The target is a bacterial YCII-related domain-containing protein.

Target sequence: MKEFSLLFRMDITSEEAQPSPELLQTYLAQWSTWISKLSNQEVLAPGGNHFSREGKVLRSNNEITDGPYTAQQQSVAGYILVYAQDLEAASVLASECPILQGENTSVEVREIAVPGKL

Starting nanobody, numbered sequentially along the chain: AVQLQASGGGFVQPGGSLRLSCAASGFTFSDYDMGWFRQAPGKEREFVSAISSSGGSTYYADSVKGRFTISRDNSKNTVYLQMNSLRAEDTATYYCARVVLLPLYSDEPQAIPGVWGQGTQVTVSS

Folding the sequences together gives this model.
Amino acid sequence: MKEFSLLFRMDITSEEAQPSPELLQTYLAQWSTWISKLSNQEVLAPGGNHFSREGKVLRSNNEITDGPYTAQQQSVAGYILVYAQDLEAASVLASECPILQGENTSVEVREIAVPGKL
Amino acid sequence: AVQLQASGGGFVQPGGSLRLSCAASGFTFSDYDMGWFRQAPGKEREFVSAISSSGGSTYYADSVKGRFTISRDNSKNTVYLQMNSLRAEDTATYYCARVVLLPLYSDEPQAIPGVWGQGTQVTVSS
């Protein structure tokens, strides 16, 4: 089994992107179902984390901007780690993530590299 | 298999105290965030409290802030909920859960349960 990061991107800065209280409860229930499925399959790895909306971006031209890095109205909100046989299998797990029901959202699937392996 | 066993429930008078425990097995406890939830009869299960894997961060529902304290002992694979100044509205079945803390859709992290324990009944009545 290999380890993969599932990076969640969404609009975390605009008020317009925030769901109503009722929709939020629906989303949280869907997330619990998905996380429960990953847990029951024993593919949820430890070491995931979440970010606040605060941040700074330092660029090579000496520019510093406040807030998280934002591209296409998306910023990384957090990530989880999963075990999977390969990238294809990890992508199947990620395809069920509730974040994909939103507009301008994504899950980036990246293998955690093992040092010294070619 | 992941197992979570909650205990310590009982009957208590208003203003009283109880301490709930949740013993965990089947995973590396110190690597995971944990939470407490409760469900009163005829109501949806609701968030009570959560604690990060290291114990460095704690979170509480507004209804219990200042009265309840979550803690964990990673050497005993156990999470605790100290409940003080209990009220009739605290009557519920209390569940511990292994959670993921994600700040999705809000400024505060959300405790997303992935694995549930068995419940323990807390009844606050005169």

All structures and effects on binding here are computational predictions, not measurements.

## Design 1

With Y59T+L101D+L104Y, the binder is predicted to bind much more loosely. Asp101 loses the backbone hydrogen bond that Leu101 makes to target His50, and Tyr104 leaves target Trp31 for Ile12 and Arg53. Position 59 hardly engages either way. Replacing leucines with more polar residues may weaken a hydrophobic interface, though no substitution is isolated.

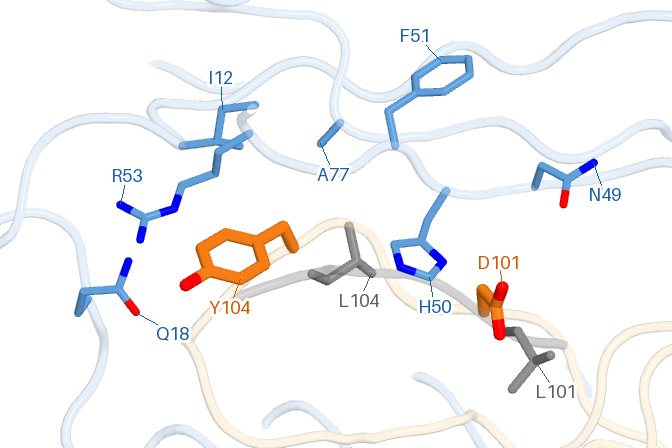
L104Y and L101D, with old side chains gray, new ones orange and target residues, including Ile12, His50 and Arg53, blue. These views use one predicted model apiece and draw its polar contacts as dashes; the description keeps to bonds found in a majority of the models.

## Design 2

Our model estimates that V100H+Y105F+G114D sharply diminishes binding against the reference, still the starting nanobody. His100 adds target Leu44, Phe105 loses target Leu24, and Asp114 hydrogen-bonds to target Ser39 where the glycine backbone bonded to Ser36. Binder Tyr32 and Pro113 also lose hydrogen bonds, suggesting that this edge of the interface is unsettled.

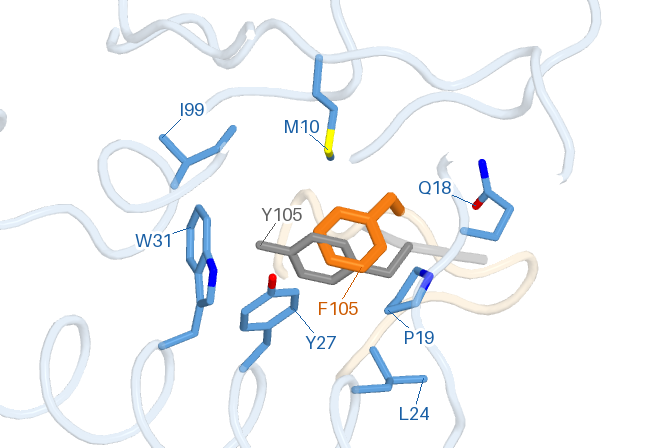
Y105F beside target Met10, Pro19, Leu24 and Tyr27.

## Design 3

Per the model, V100F+P103G+G114D probably impairs recognition of the target. Phe100 reaches target Leu44, and Asp114 again turns to target Ser39. Gly103 gives up the proline's fit against target His50 and Ala77, and may also make the CDR3 loop more flexible.

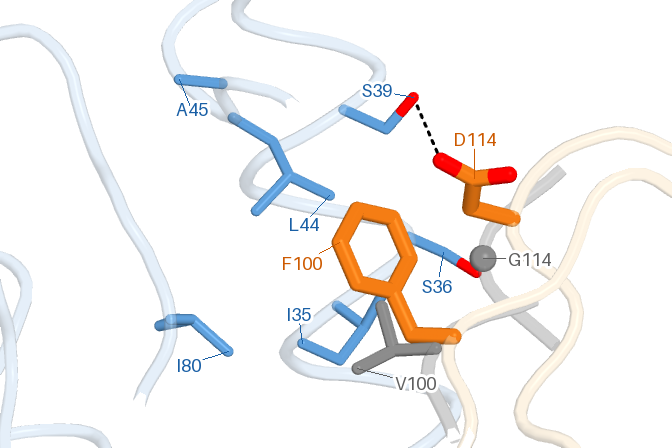
G114D and V100F near target Ile35, Ser36, Ser39 and Leu44.

## Design 4

Once L102F+P103K+Q110F is introduced, predicted binding is far looser. Phe102 keeps target Trp31 but loses Phe8, while Lys103 keeps target His50 but loses Ala77. Phe110 meets target Leu28 as glutamine does. The larger residues at 102 and 103 seem to fit this nonpolar patch less well.

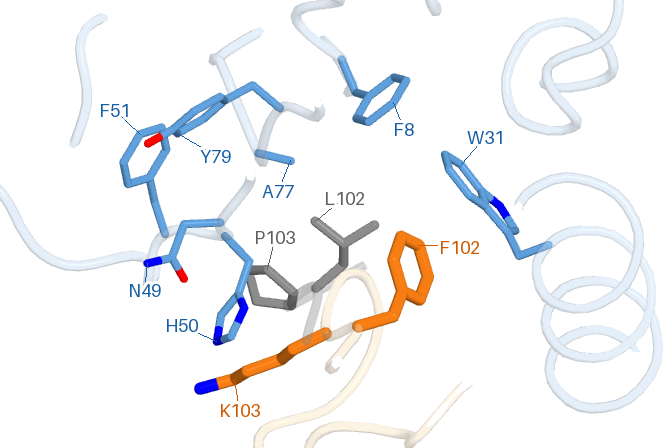
L102F and P103K with target Phe8, Trp31, His50 and Ala77.

## Design 5

Our model estimates that Y59K+Y105F+S106G boosts binding. Phe105 stays against target Pro19, Leu24 and Tyr27 but leaves Met10, and binder Leu102 gains target Gly78. Lys59 has no stable contact, and Gly106 only brushes target Ile12. Dropping the hydroxyl may suit the nonpolar surroundings of 105, or glycine may relax the loop, but the effects cannot be separated. This design becomes the reference.

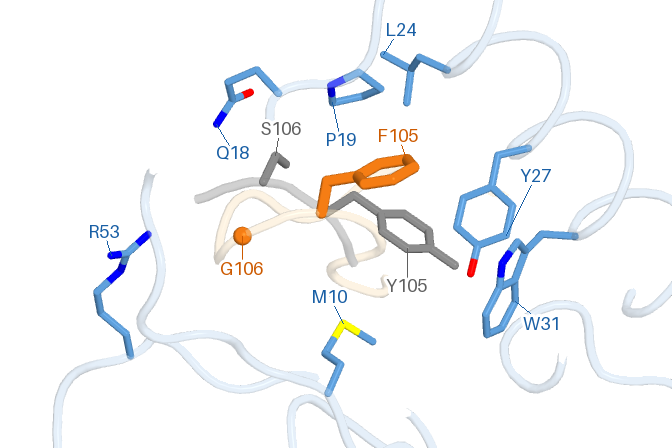
Y105F and S106G with target Gln18, Pro19, Leu24 and Tyr27.

## Design 6

Per the model, L102W probably impairs recognition severely. Tryptophan keeps the leucine's contacts with target Phe8, Trp31 and Gly78 and adds His50 and Tyr79. The contacts do not explain the drop, though the ring may be too large to fit without strain.

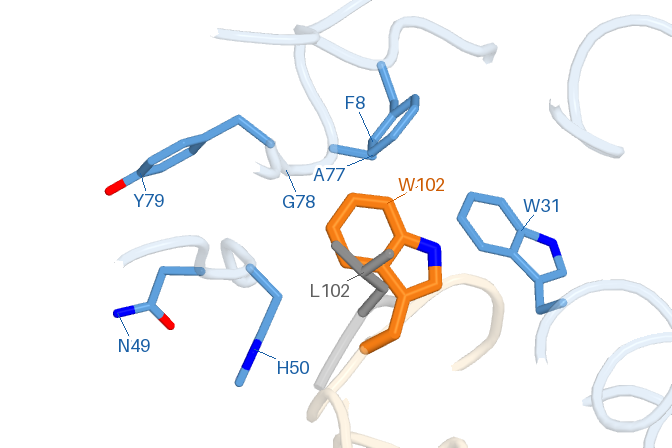
L102W among target Phe8, Trp31, His50, Gly78 and Tyr79.

## Design 7

With G114D alone, the binder is expected to hold the target much more loosely. Asp114 trades the backbone hydrogen bond to target Ser36 for a bond to Ser39. Farther away, binder Leu101 loses its bond to target His50, and Leu102 loses target Phe8 and Gly78. A charged side chain against the target helix plausibly disturbs how the loop sits.

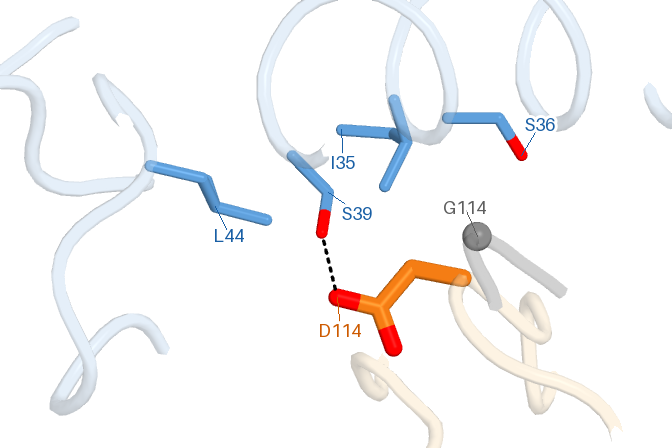
G114D beside target Ile35, Ser36, Ser39 and Leu44.

## Design 8

Our model estimates that D31Y+R98Q+D107Q greatly diminishes binding. Tyr31 keeps target Pro46, Gln98 hydrogen-bonds to target Ser39, and Gln107 exchanges a salt bridge with target Arg53 for a hydrogen bond to Gln18. Losses elsewhere may matter more, including the backbone bond from binder Pro113 to target Ser32.

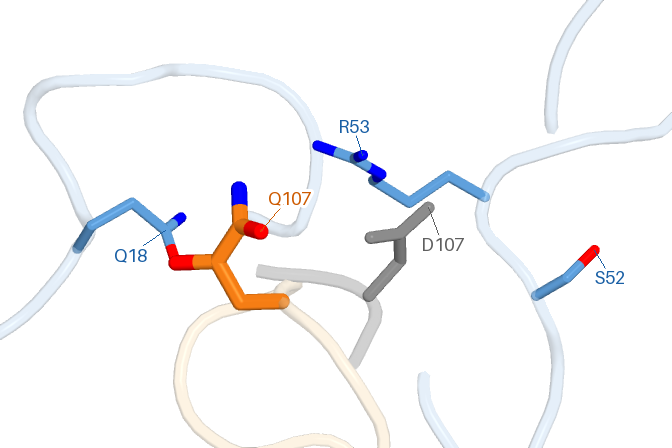
D107Q with target Gln18, Ser52 and Arg53.

## Design 9

Per the model, P103K+I112V+G114D probably does major harm to recognition. In the reference, Pro103 rests on target His50 and Ala77, while Ile112 and Gly114 line the target helix from Trp31 to Ser36. The variant cannot be placed reliably, so its contacts offer no explanation.

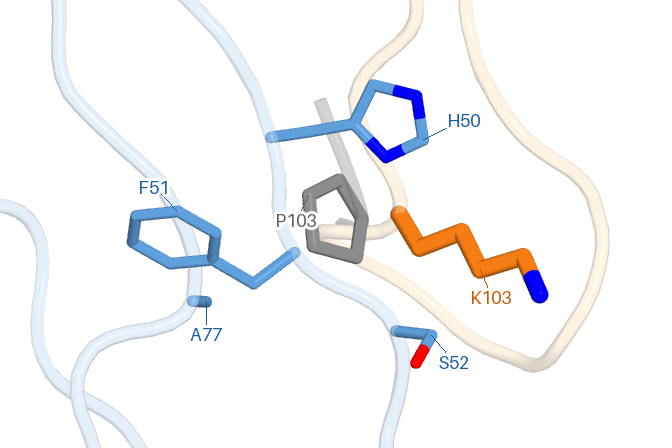
P103K with target His50, Phe51, Ser52 and Ala77.

## Design 10

Carrying Q110L+I112A+G114D, the binder is predicted to bind far more weakly. Its position on the target is again uncertain. Alanine removes much of the side chain that covers target Trp31, Ser32 and Ile35, but G114D is damaging enough alone that this need not be the cause.

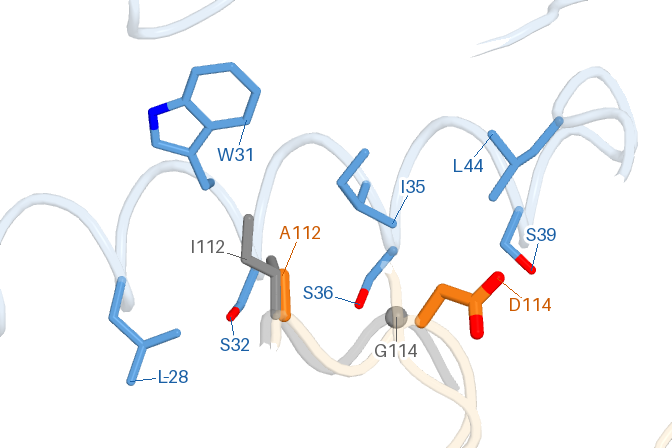
I112A and G114D with target Trp31, Ser32, Ile35 and Ser36.

## Design 11

Our model estimates that V115Y strongly reduces binding. Valine only grazes target Ser39, and tyrosine only grazes Asn40. Binder Leu102 loses target Gly78, while Phe105 gains target Met10 and the Gly106 backbone bonds to target Gln18. These small shifts do not account for so large a loss.

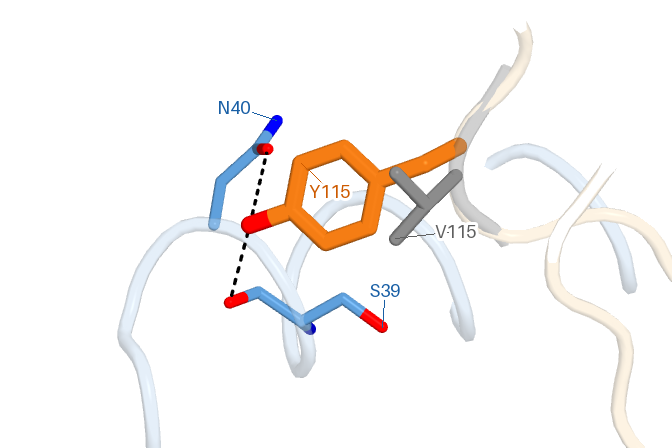
V115Y near target Ser39 and Asn40.

## Design 12

Per the model, P103Y+Q110K+I112V probably leaves recognition much poorer. Lys110 and Val112 keep their predecessors' partners, but Tyr103 merely skims target His50, Phe51 and Ala77, and binder Leu102 loses target Gly78. Losing the compact proline is the likeliest cause, though it is not tested alone.

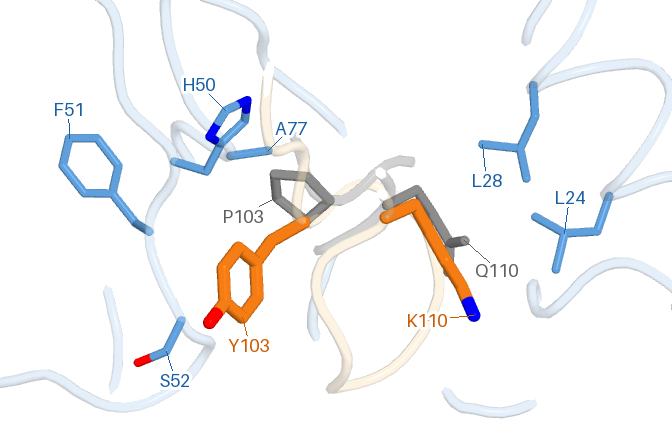
P103Y and Q110K with target Leu28, His50, Phe51 and Ala77.

## Design 13

With L101I+Q110F+G114D in place, modelled binding is much looser. Ile101 preserves the contacts with target His50, and Phe110 adds target Leu24. Asp114 keeps the backbone bond to target Ser36 but presses on Ile35 and Ser39, while binder Val100 loses Ile35. The aspartate's cost may therefore go beyond a lost hydrogen bond.

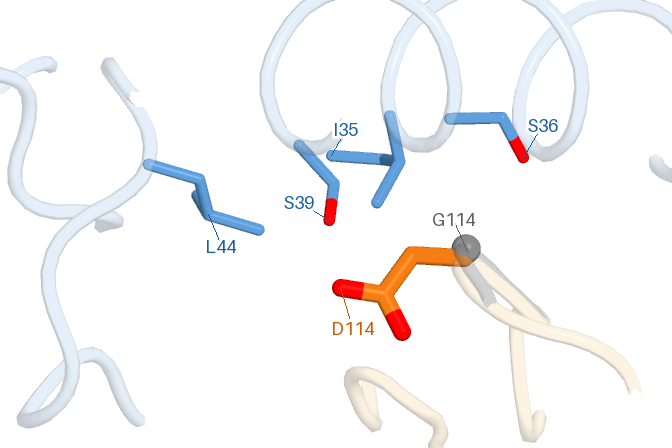
G114D with target Ile35, Ser36 and Ser39.

## Design 14

Our model estimates that D107Q boosts binding. Gln107 gives up the salt bridge to target Arg53 and lies against Gln18, while binder Ile112 takes over target Leu28 from Gln110. A neutral amide may cost less to strip of water than aspartate does. The loss in design 8 thus seems to involve D31Y, R98Q or the combination. This design becomes the reference.

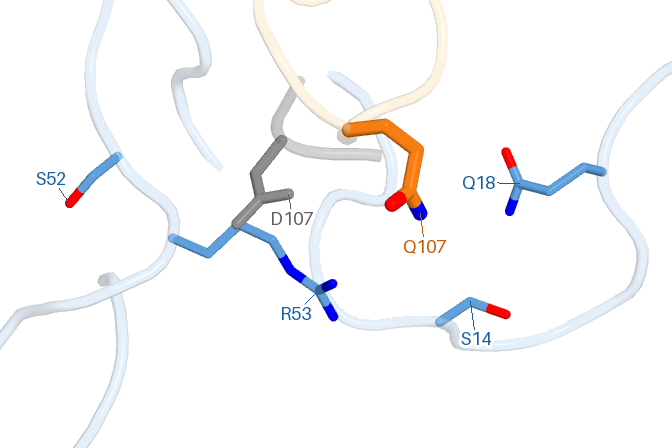
D107Q among target Ser14, Gln18, Ser52 and Arg53.

## Design 15

Per the model, P103G+L104G+G106K probably impairs recognition badly. Leu104 covers target Tyr27, Leu28 and Trp31 in the reference, and glycine cannot replace that packing. Gly103 gains a backbone bond to target His50 and Lys106 a salt bridge to target Glu16, but these polar gains apparently fail to repay the lost hydrophobic surface.

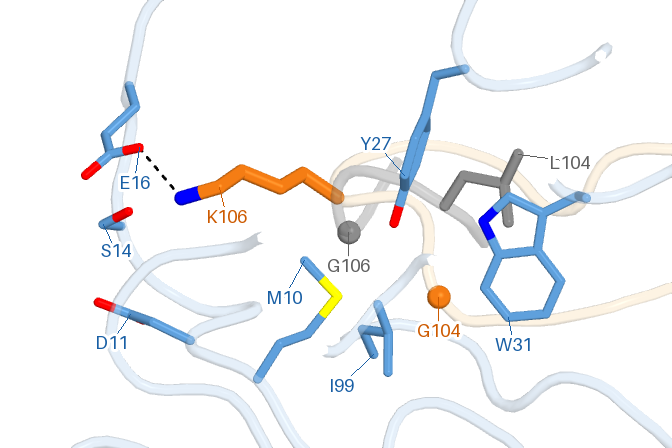
G106K and L104G with target Met10, Glu16, Tyr27 and Trp31.

## Design 16

With Q110L, the binder is predicted to bind more loosely. Both glutamine and leucine make only glancing contact with target Leu28, but binder Leu104 now loses its hold on that residue. The substitution seems to add a hydrophobic group without burying it.

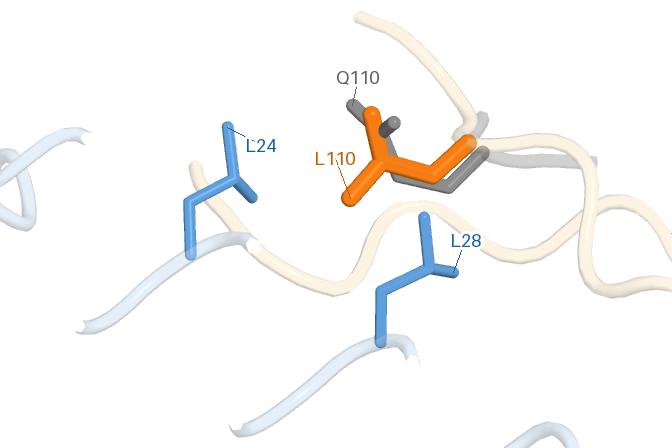
Q110L near target Leu24 and Leu28.

## Design 17

Our model estimates that P103G+L104F+G114D cuts binding steeply. Gly103 nearly lets go of target His50, and Phe104 keeps target Trp31 but swaps Tyr27 and Leu28 for Met10 and Ala77. Asp114 loses the bond to target Ser36. With G114D present, the phenylalanine cannot be judged separately.

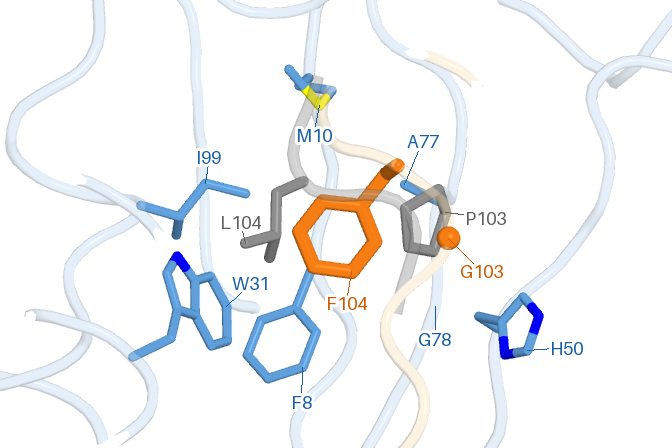
L104F and P103G with target Met10, Trp31, His50 and Ala77.

## Design 18

Per the model, L101I+F105Y+G114D probably weakens recognition greatly. The binder shifts on the target: Ile101 loses the backbone bond to target His50, Leu102 leaves target Phe8 and Gly78, and Asp114 turns to target Ser39. Tyr105 adds target Met10 and Trp31, and Pro103 gains a backbone bond to target Gly78, apparently without making up for the displacement.

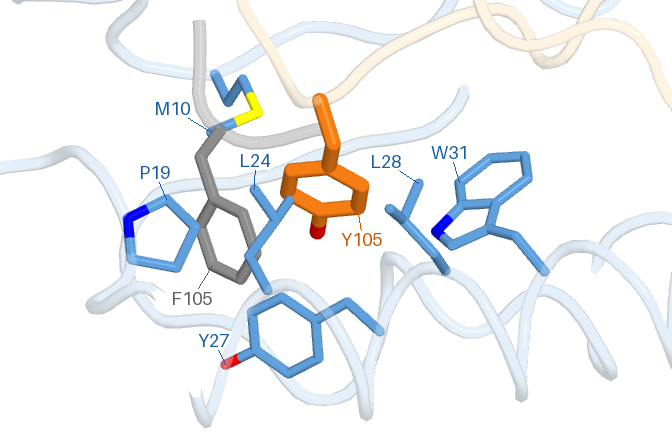
F105Y among target Met10, Pro19, Leu24, Tyr27 and Trp31.

## Final design

Design 14 is the best overall. It carries Y59K+Y105F+S106G+D107Q, has a confidently modelled interface and is predicted to bind far better than the starting nanobody.

Final sequence: AVQLQASGGGFVQPGGSLRLSCAASGFTFSDYDMGWFRQAPGKEREFVSAISSSGGSTKYADSVKGRFTISRDNSKNTVYLQMNSLRAEDTATYYCARVVLLPLFGQEPQAIPGVWGQGTQVTVSS

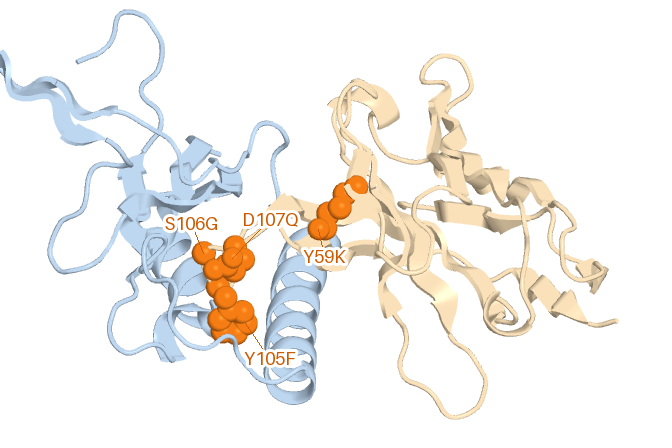
The final complex, with the target pale blue, the binder pale orange and side chains that differ from the start as orange spheres.

## What the predictions favor

The predictions favor a CDR3 with a hydrophobic core of moderate size: Leu101 on target His50, Leu102 on target Phe8, Trp31 and Gly78, Pro103 on target His50 and Ala77, and Leu104 on target Tyr27, Leu28 and Trp31. An aromatic ring at 105 covers target Pro19, Leu24 and Tyr27, with phenylalanine favored in the company of Lys59 and Gly106. At 107, neutral glutamine is preferred to a salt-bridging aspartate. Along the target helix, binder Val100 and Ile112 supply nonpolar packing, while the backbones of Pro113 and Gly114 bond to target Ser32 and Ser36.

Single substitutions argue against tryptophan at 102, leucine at 110, aspartate at 114 and tyrosine at 115. Every design that replaces Leu101, Pro103, Leu104 or Ile112 also fares worse, though always alongside other changes. Overall, the predictions favor preserving the loop's fit over adding bulk or charge to reach more of the target.